Engineer: How does a small helical protein grip a surface where nonpolar helix faces lie beside charged side chains and exposed loop backbone? That is the problem posed by this site on a Lachnospiraceae protein containing a Spo0A C-terminal domain.

The target sequence is: MHKYQSYERELKKILIHMGITPNYRGYDYIVLAIQLSFENPARLQYVTKELYPVIGKKYRTDWRAVEHSIRVTILRSWESDPTRFEKFLGMRNKEKPSAGKFLAALYAYLLIEFEEEAI

The starting minibinder, 88 residues long, is: QSNRAFTKLLQALVKLAKSTGSSPKDKKILRRLFKIINYLAEKADEEELESLYQKIADNPQTPETFERILREFAKDNGLDVDEYFREQ

Predicted structure:
């Protein structure tokens, strides 16, 4: 419980530094997506079955709308400054990452940073 | 549309991180491996990444072995990991 709350502060700092701010619906979806991934990392392998539908249920929308909002949010961040994706996530490509790749990379980054409480 | 091999590689790294100490040196090594995986995932197709994951899974789960396998994969595909980090 405390471990997940600890990473949330860093997650929000990263998102803000990438130009992803709380006024975007995709911000809320990304935050919840990461919380759900810390609870069950297997969700990241099956985002359309195991991740987006859970978020959609909470926000009373369907999983395609959830994915779309995350994709739009990533696109906006990418168009603003693509170098931030390399800096924080090590993603060095000519195209913006897919929603699934972005979430998986963000989760892995945060877990590595907050692994000090591992058994 | 699938990121399954990439996600498997990242999950293998996360599992390695859980079995490795949390010192600043350990975290620095793990962050390096994370960046190498992301770099390779941009260059390799799904089938190549699945093969890479299998090599990782079939070998000792240590940071040194992960880095060796990742760097060998890069070399086999004409990628220069050291050049990638020099551009940072």
């Amino acid at each position: 419980m405390h471990k997940y709350q600890s990473y949330e502060r860093e997650l929000k700092k990263i998102l803000i530094h990438m130009g992803i701010t709380p006024n975007y619906r995709g911000y809320d979806y990304i935050v919840l997506a990461i919380q759900l991934s810390f609870e069950n990392p297997a969700r990241l392998q099956y985002v359309t079955k195991e991740l987006y539908p859970v978020i959609g249920k909470k926000y009373r929308t369907d999983w395609r709308a959830v994915e779309h909002s995350i994709r739009v949010t990533i696109l906006r961040s990418w168009e603003s400054d693509p170098t931030r994706f390399e800096k924080f996530l090590g993603m060095r490509n000519k195209e913006k990452p897919s929603a699934g790749k972005f979430l998986a990379a963000l989760y892995a980054y945060l877990l590595i940073e907050f692994e000090e409480e591992a058994i | 549309q699938s990121n399954r091999a990439f996600t498997k590689l990242l999950q293998a790294l996360v599992k390695l991180a859980k079995s490795t100490g949390s010192s600043p040196k350990d975290k620095k090594i793990l962050r390096r491996l994370f960046k190498i995986i992301n770099y390779l995932a941009e260059k390799a197709d799904e089938e190549e990444l699945e093969s890479l994951y299998q090599k990782i899974a079939d070998n000792p789960q240590t940071p040194e072995t992960f880095e060796r396998i990742l760097r060998e994969f890069a070399k086999d595909n004409g990628l220069d990991v050291d050049e990638y980090f020099r551009e940072q």

Analyst: It has to cover nonpolar patches without stranding polar groups. The starting binder uses mainly helices 1 and 2, with help from helix 5. Every structure and effect on binding here is computed, not measured.

Engineer: With the starting design as the template, what does R4A+V14I+Q88F do?

Analyst: It is predicted to be harmless, with no real gain, so the template stays. In helix 1, A4 gives up the hydrogen bond to target Y46, while the longer I14 adds target Y107 to its contacts with A108 and L111. At the binder's tail, F88 loses the hydrogen bond to target E86. Gains and losses may cancel.

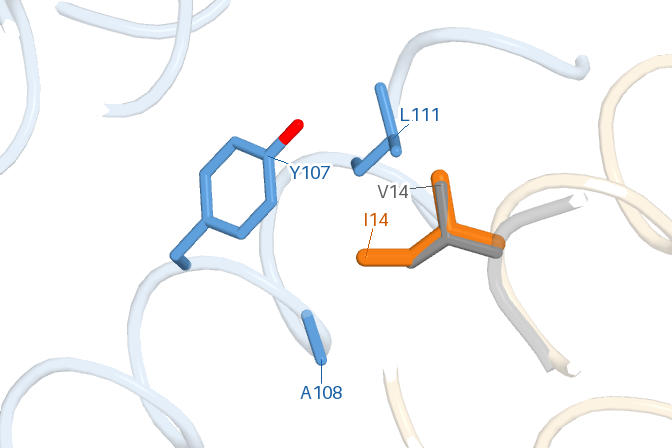
V14I beside target Y107, A108 and L111, with the old side chain gray, the new one orange and target residues blue. Throughout, dashed lines are the polar contacts of just the one model drawn; only those that persist from model to model count as bonds in the text.

Engineer: What about L10G, also in helix 1?

Analyst: It ranks worse and is dropped. The leucine rests against target A104 and A108, but the glycine version has no reliable modelled placement, so its contacts are uncertain. Removing the side chain plausibly leaves a gap and loosens the helix.

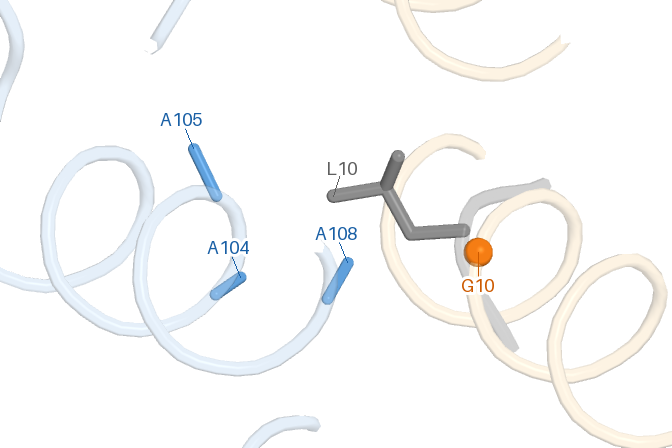
L10G with target A104, A105 and A108.

Engineer: And K35E, in helix 2?

Analyst: This candidate is predicted to bind far more tightly and becomes the template. The lysine only grazes target G90, whereas glutamate settles against it. Binder R31 and E42 also gain hydrogen bonds to the backbone of target K87 and K94. A negative charge may suit this stretch of the target, which carries K87, R92 and K94.

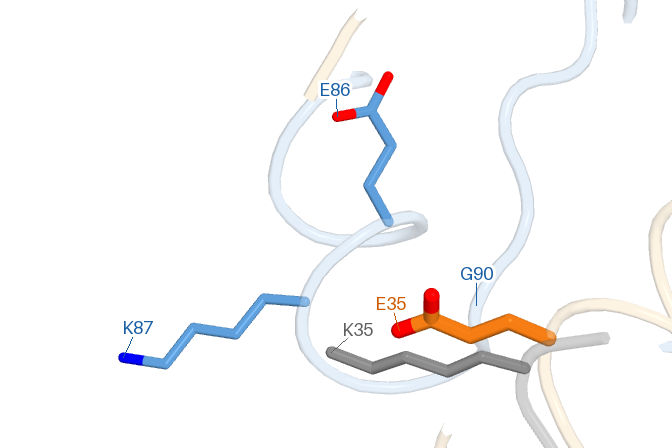
K35E with target E86, K87 and G90.

Engineer: How does F6Y+V14I+E35D fare?

Analyst: The predicted effect is negative, and the template is unchanged. In helix 1, Y6 keeps target K101 but loses A104, and I14 again reaches target Y107. D35 retains the charge but loses target G90, suggesting that length matters too, although the three mutations cannot be separated.

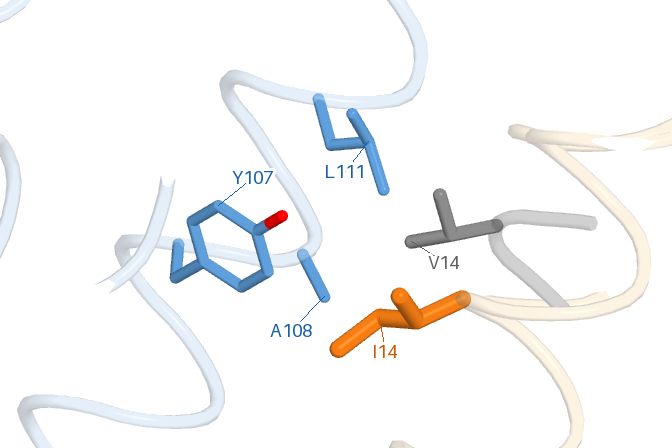
V14I with target Y107, A108 and L111.

Engineer: What happens with A5G?

Analyst: It is predicted to be helpful and is carried forward. Neither residue at this early helix 1 position has a lasting target contact, so direct contacts don't explain it. Nearby, binder N3 leaves target K101 and hydrogen-bonds to the backbone of Q45 and G100. Glycine may let the binder's N-terminus settle differently.

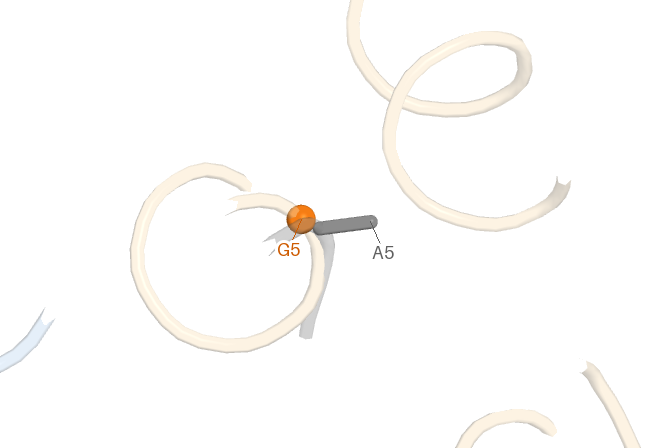
A5G, with no target residue close enough to be drawn.

Engineer: And T7E+L13F+Y84H?

Analyst: That ranks far worse and is discarded. The binder shifts, and E7 in helix 1 trades target L44 and Q45, including a hydrogen bond to the L44 backbone, for A42. F13 still meets target I112. In helix 5, H84 stays against target R92 but loses the hydrogen bond to its backbone. Any of these could contribute.

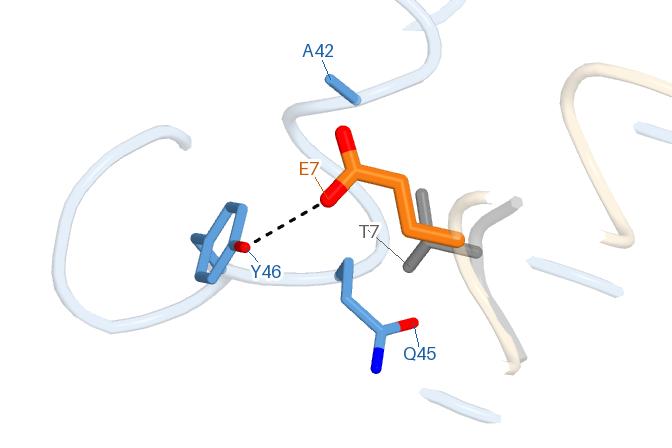
T7E with target A42, Q45 and Y46, the old binder laid onto the new pose.

Engineer: What comes of R4K+Q11N+N38D?

Analyst: A much weaker binder is expected, so it is not kept. K4 mostly withdraws from target Q45, and the shorter N11 loses the hydrogen bond to the target's P41 backbone. In helix 2, D38 exchanges target L89 and M91 for a backbone hydrogen bond with R92 and a salt bridge with K101. That new charge pair is not enough to rescue the combination.

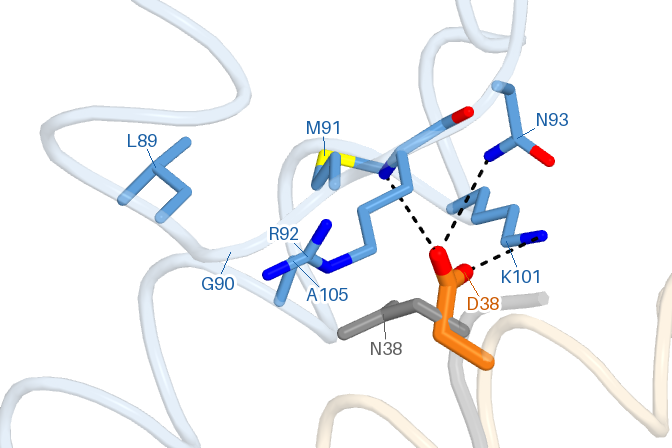
N38D with target L89, G90, M91, R92, N93, K101 and A105.

Engineer: How about F6G+E35G+E87L?

Analyst: The predicted effect is strongly negative, and the template stands. G6 loses the ring's contacts with target K101, A104 and A105. G35 loses a salt bridge to target R92, and L87 in helix 5 loses one to target K94. The binder shifts, probably because nonpolar coverage and charge pairing disappear together.

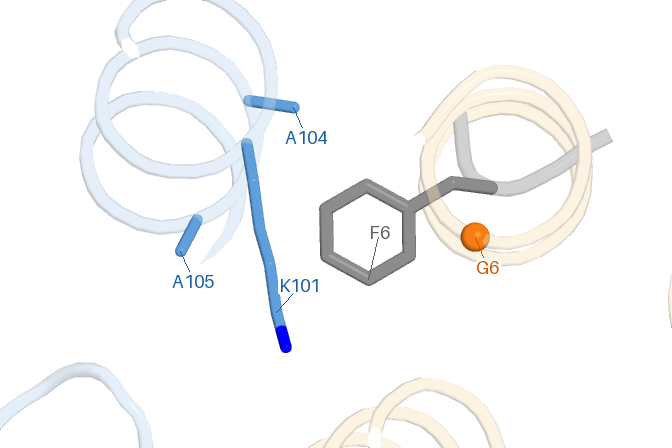
F6G with target K101, A104 and A105.

Engineer: What does N3D do in the binder's opening loop?

Analyst: It is predicted to be very harmful and is set aside. Asparagine hydrogen-bonds to the backbone of target L44, Q45 and G100, while aspartate sits by S98 and K101 instead. Binder R4 and T7 lose contacts too. The side-chain amide can donate hydrogen bonds to backbone carbonyls and a carboxylate cannot, which may explain the loss.

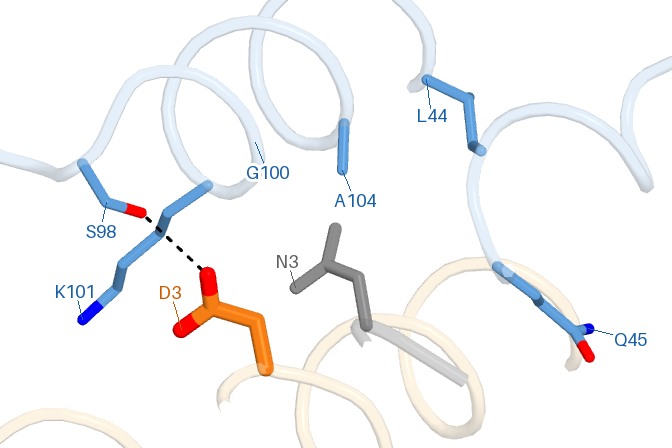
N3D with target L44, Q45, S98, G100, K101 and A104.

Engineer: And Q11L+L30A+A41S?

Analyst: This is expected to be a stronger binder, and it becomes the template. L11 gives up the hydrogen bond to target P41 but lies against P41, Q45 and Y107, whose rings suit a nonpolar partner. In helix 2, A30 sits closer against target I112, and S41 hydrogen-bonds to target K101. Binder N3 returns to target S98 and K101, so that placement is not harmful in itself. The gain belongs to the set.

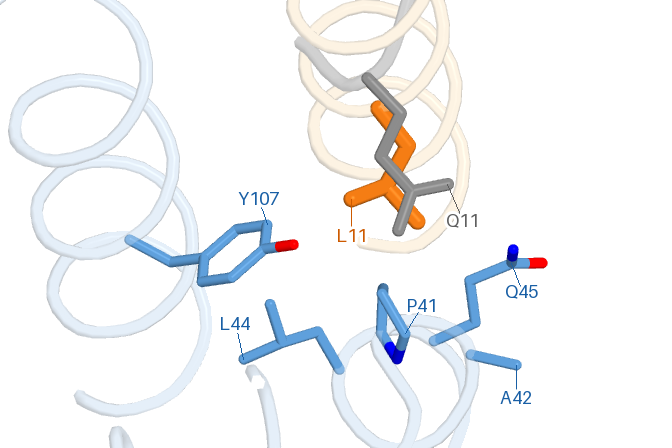
Q11L with target P41, A42, L44, Q45 and Y107.

Engineer: Where does L10Y+F34S+E35K land?

Analyst: It ranks much worse and goes no further. Y10 keeps target A105 and A108 but loses A104. In helix 2, S34 abandons the ring's contacts with target G90, M91, A105, A108 and I112, likely leaving a nonpolar patch uncovered. K35 has no stable partner and undoes an earlier favorable charge reversal.

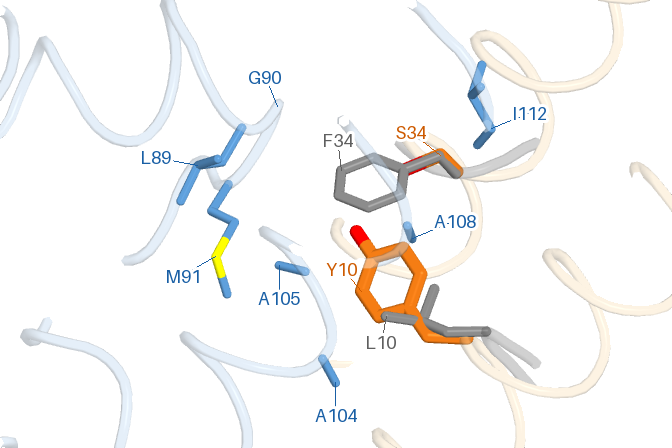
F34S and L10Y with target L89, G90, M91, A104, A105, A108 and I112.

Engineer: What about F6Y+S22A+F34L?

Analyst: It ranks about level, so the template remains. Y6 holds target K101 and A104 but not A105, and the loop residue A22 keeps target E115 but not E117. L34 only brushes target L89, losing the ring's broad contact. New hydrogen bonds from binder T7 and R31 to the target backbone may compensate, so that ring is not indispensable here.

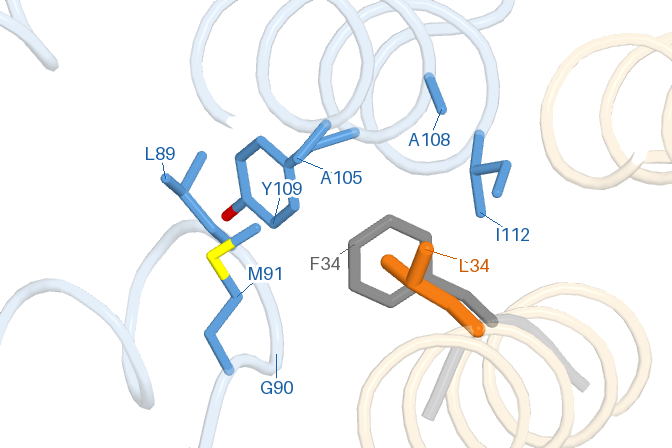
F34L with target L89, G90, M91, A105, A108, Y109 and I112.

Engineer: And N3Y+L11I+R31V?

Analyst: Binding is predicted to be far weaker, and the candidate is dropped. Y3 keeps target S98 and K101 and adds Q45, V47 and G100. However, I11 retains only target P41, and V31 in helix 2 loses both target Y109 and the salt bridge with E113. Those losses may outweigh the tyrosine's additions.

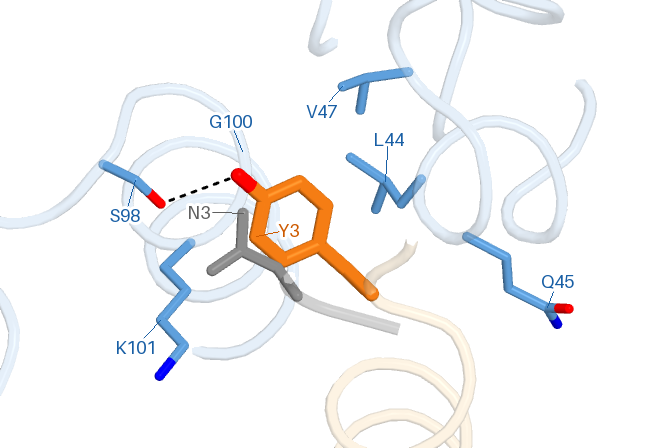
N3Y with target L44, Q45, V47, S98, G100 and K101.

Engineer: How does T7I+L10V+S22N compare?

Analyst: It ranks better and takes over as the template. I7 keeps target L44 and Q45 but leaves A104, V10 retains only target A104, and N22 moves from target E115 and E117 to graze E116. These reduced contacts don't explain the gain. Elsewhere, binder K27 meets target I112 and binder E87 forms a salt bridge with target R92, so the overall seating may improve.

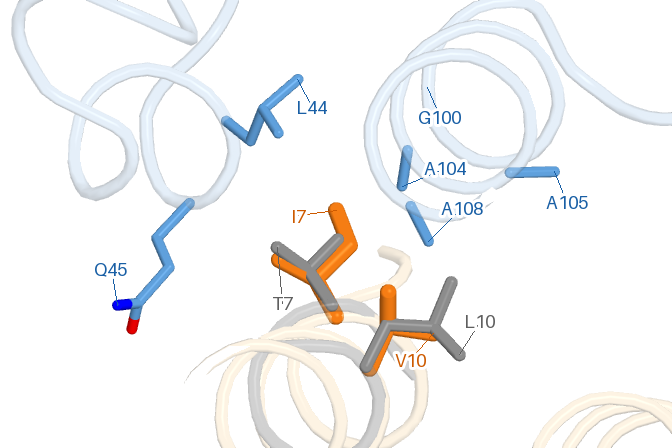
T7I and L10V with target L44, Q45, G100, A104, A105 and A108.

Engineer: What does L13F do alone?

Analyst: The predicted effect is sharply negative, so leucine stays. The ring makes fuller contact with target I112, but binder K27 loses that same residue, and binder F34 moves from target M91 toward A108 and I112. Extra bulk on helix 1 seems to disturb helix 2, which also fits the earlier candidate containing F13.

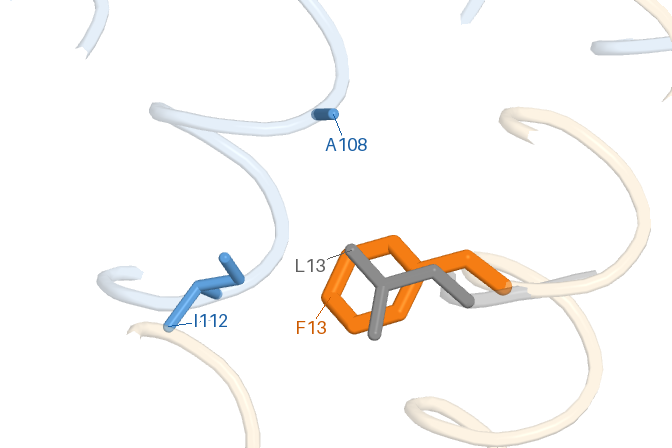
L13F with target A108 and I112.

Engineer: And A30L?

Analyst: It is predicted to be harmless but no help, and alanine is retained. Both side chains touch target I112, while binder R31 shifts some contact from target E113 to Y109. This suggests that L30A contributes little to the earlier gain with Q11L+A41S.

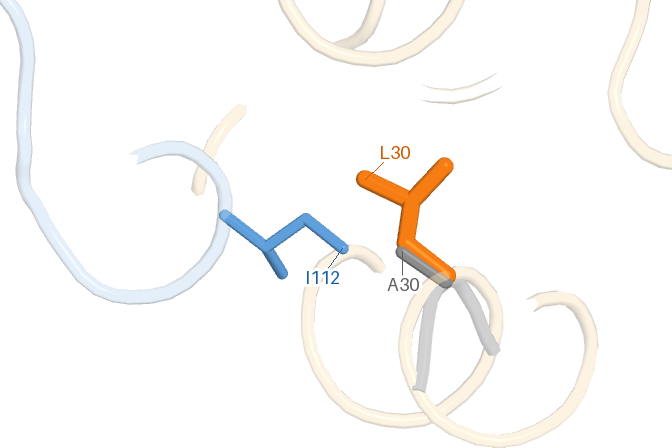
A30L with target I112.

Engineer: What about N38W?

Analyst: This one is predicted to bind more weakly and is not adopted. Tryptophan spreads across target M91, N93, P97 and K101 but loses asparagine's hydrogen bond to N93. Binder R31 also loses its salt bridge with target E113. The large ring may cost more in displaced polar contacts than it gains in coverage.

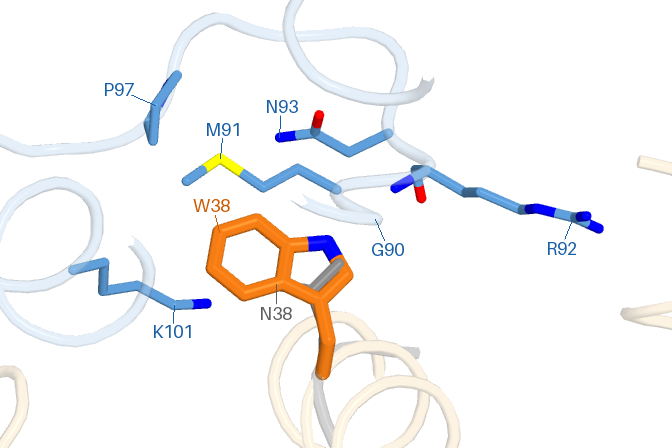
N38W with target G90, M91, R92, N93, P97 and K101.

Engineer: How does N22K fare?

Analyst: The predicted effect is neutral, leaving the template as it is. Asparagine skims target E116, and lysine skims L111 and E115 without forming a salt bridge. A charge on this probably exposed loop seems to gain little from acidic neighbors.

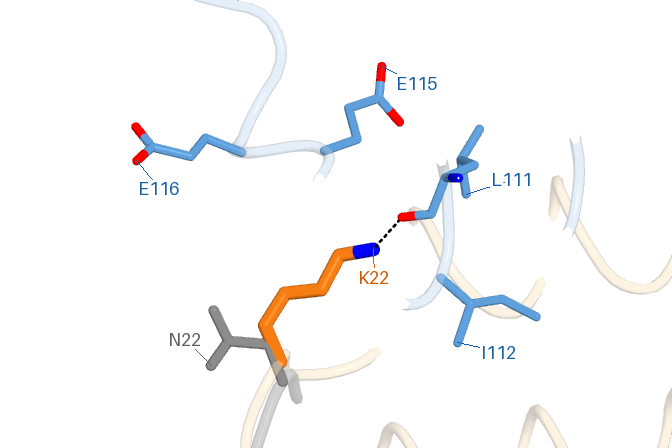
N22K with target L111, I112, E115 and E116.

Engineer: And A30L+F34M+Y84L?

Analyst: It ranks worse and is not kept. L30 still meets target I112, M34 keeps target A105 but loses M91, and L84 stays against target R92 without its hydrogen bond. Since A30L alone is neutral, replacing one or both aromatic residues is the likelier cause.

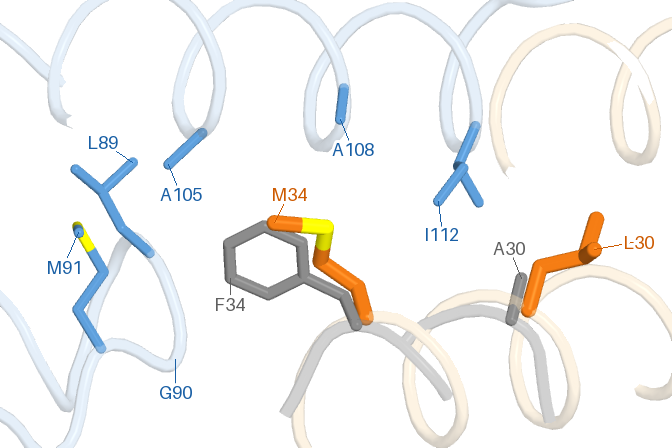
F34M and A30L with target L89, G90, M91, A105, A108 and I112.

Engineer: Which design comes out best overall?

Analyst: The one carrying A5G+T7I+L10V+Q11L+S22N+L30A+K35E+A41S. It is predicted to bind far more tightly than the start, with a confidently modelled interface.

Its sequence is: QSNRGFIKLVLALVKLAKSTGNSPKDKKIARRLFEIINYLSEKADEEELESLYQKIADNPQTPETFERILREFAKDNGLDVDEYFREQ

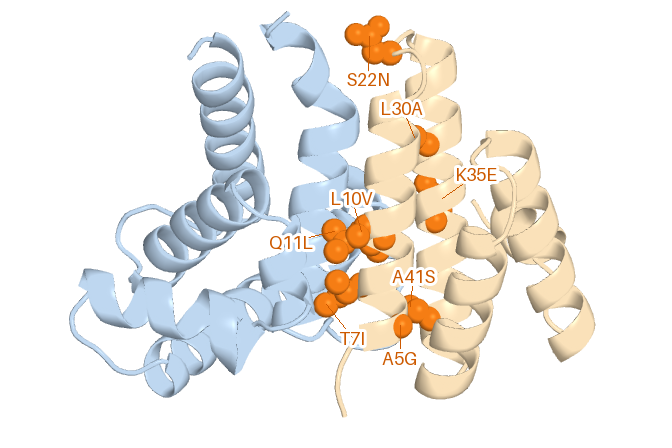
The whole final complex, with the target pale blue, the binder pale orange and side chains that differ from the start as orange spheres.

Engineer: So what does this target want from a binder?

Analyst: The predictions favor a mostly nonpolar face on helix 1, with moderately sized side chains. Binder I7, V10, L11 and V14 cover target P41, L44, Q45, A104, Y107, A108 and L111, while F6 lies against target K101. On helix 2, they favor a nonpolar residue at 34, with phenylalanine covering target M91 and A105, though leucine is tolerated in one combination.

Around that face they favor matched polar groups. Glutamate at binder 35, beside target G90, has the clearest single-mutation support. Asparagine is preferred at binder 3 and 38, near target S98 and N93. The best model also pairs binder R31 with target E113, binder S41 and E42 with target K101, and binder Y84 and E87 with target R92. Binder positions 22 and 30 look tolerant, and glycine is favored over alanine at 5.

The predictions argue against aspartate at binder 3, glycine at 10, lysine at 35, and bulky rings at 13 or 38, where added contact comes with disturbed neighbors.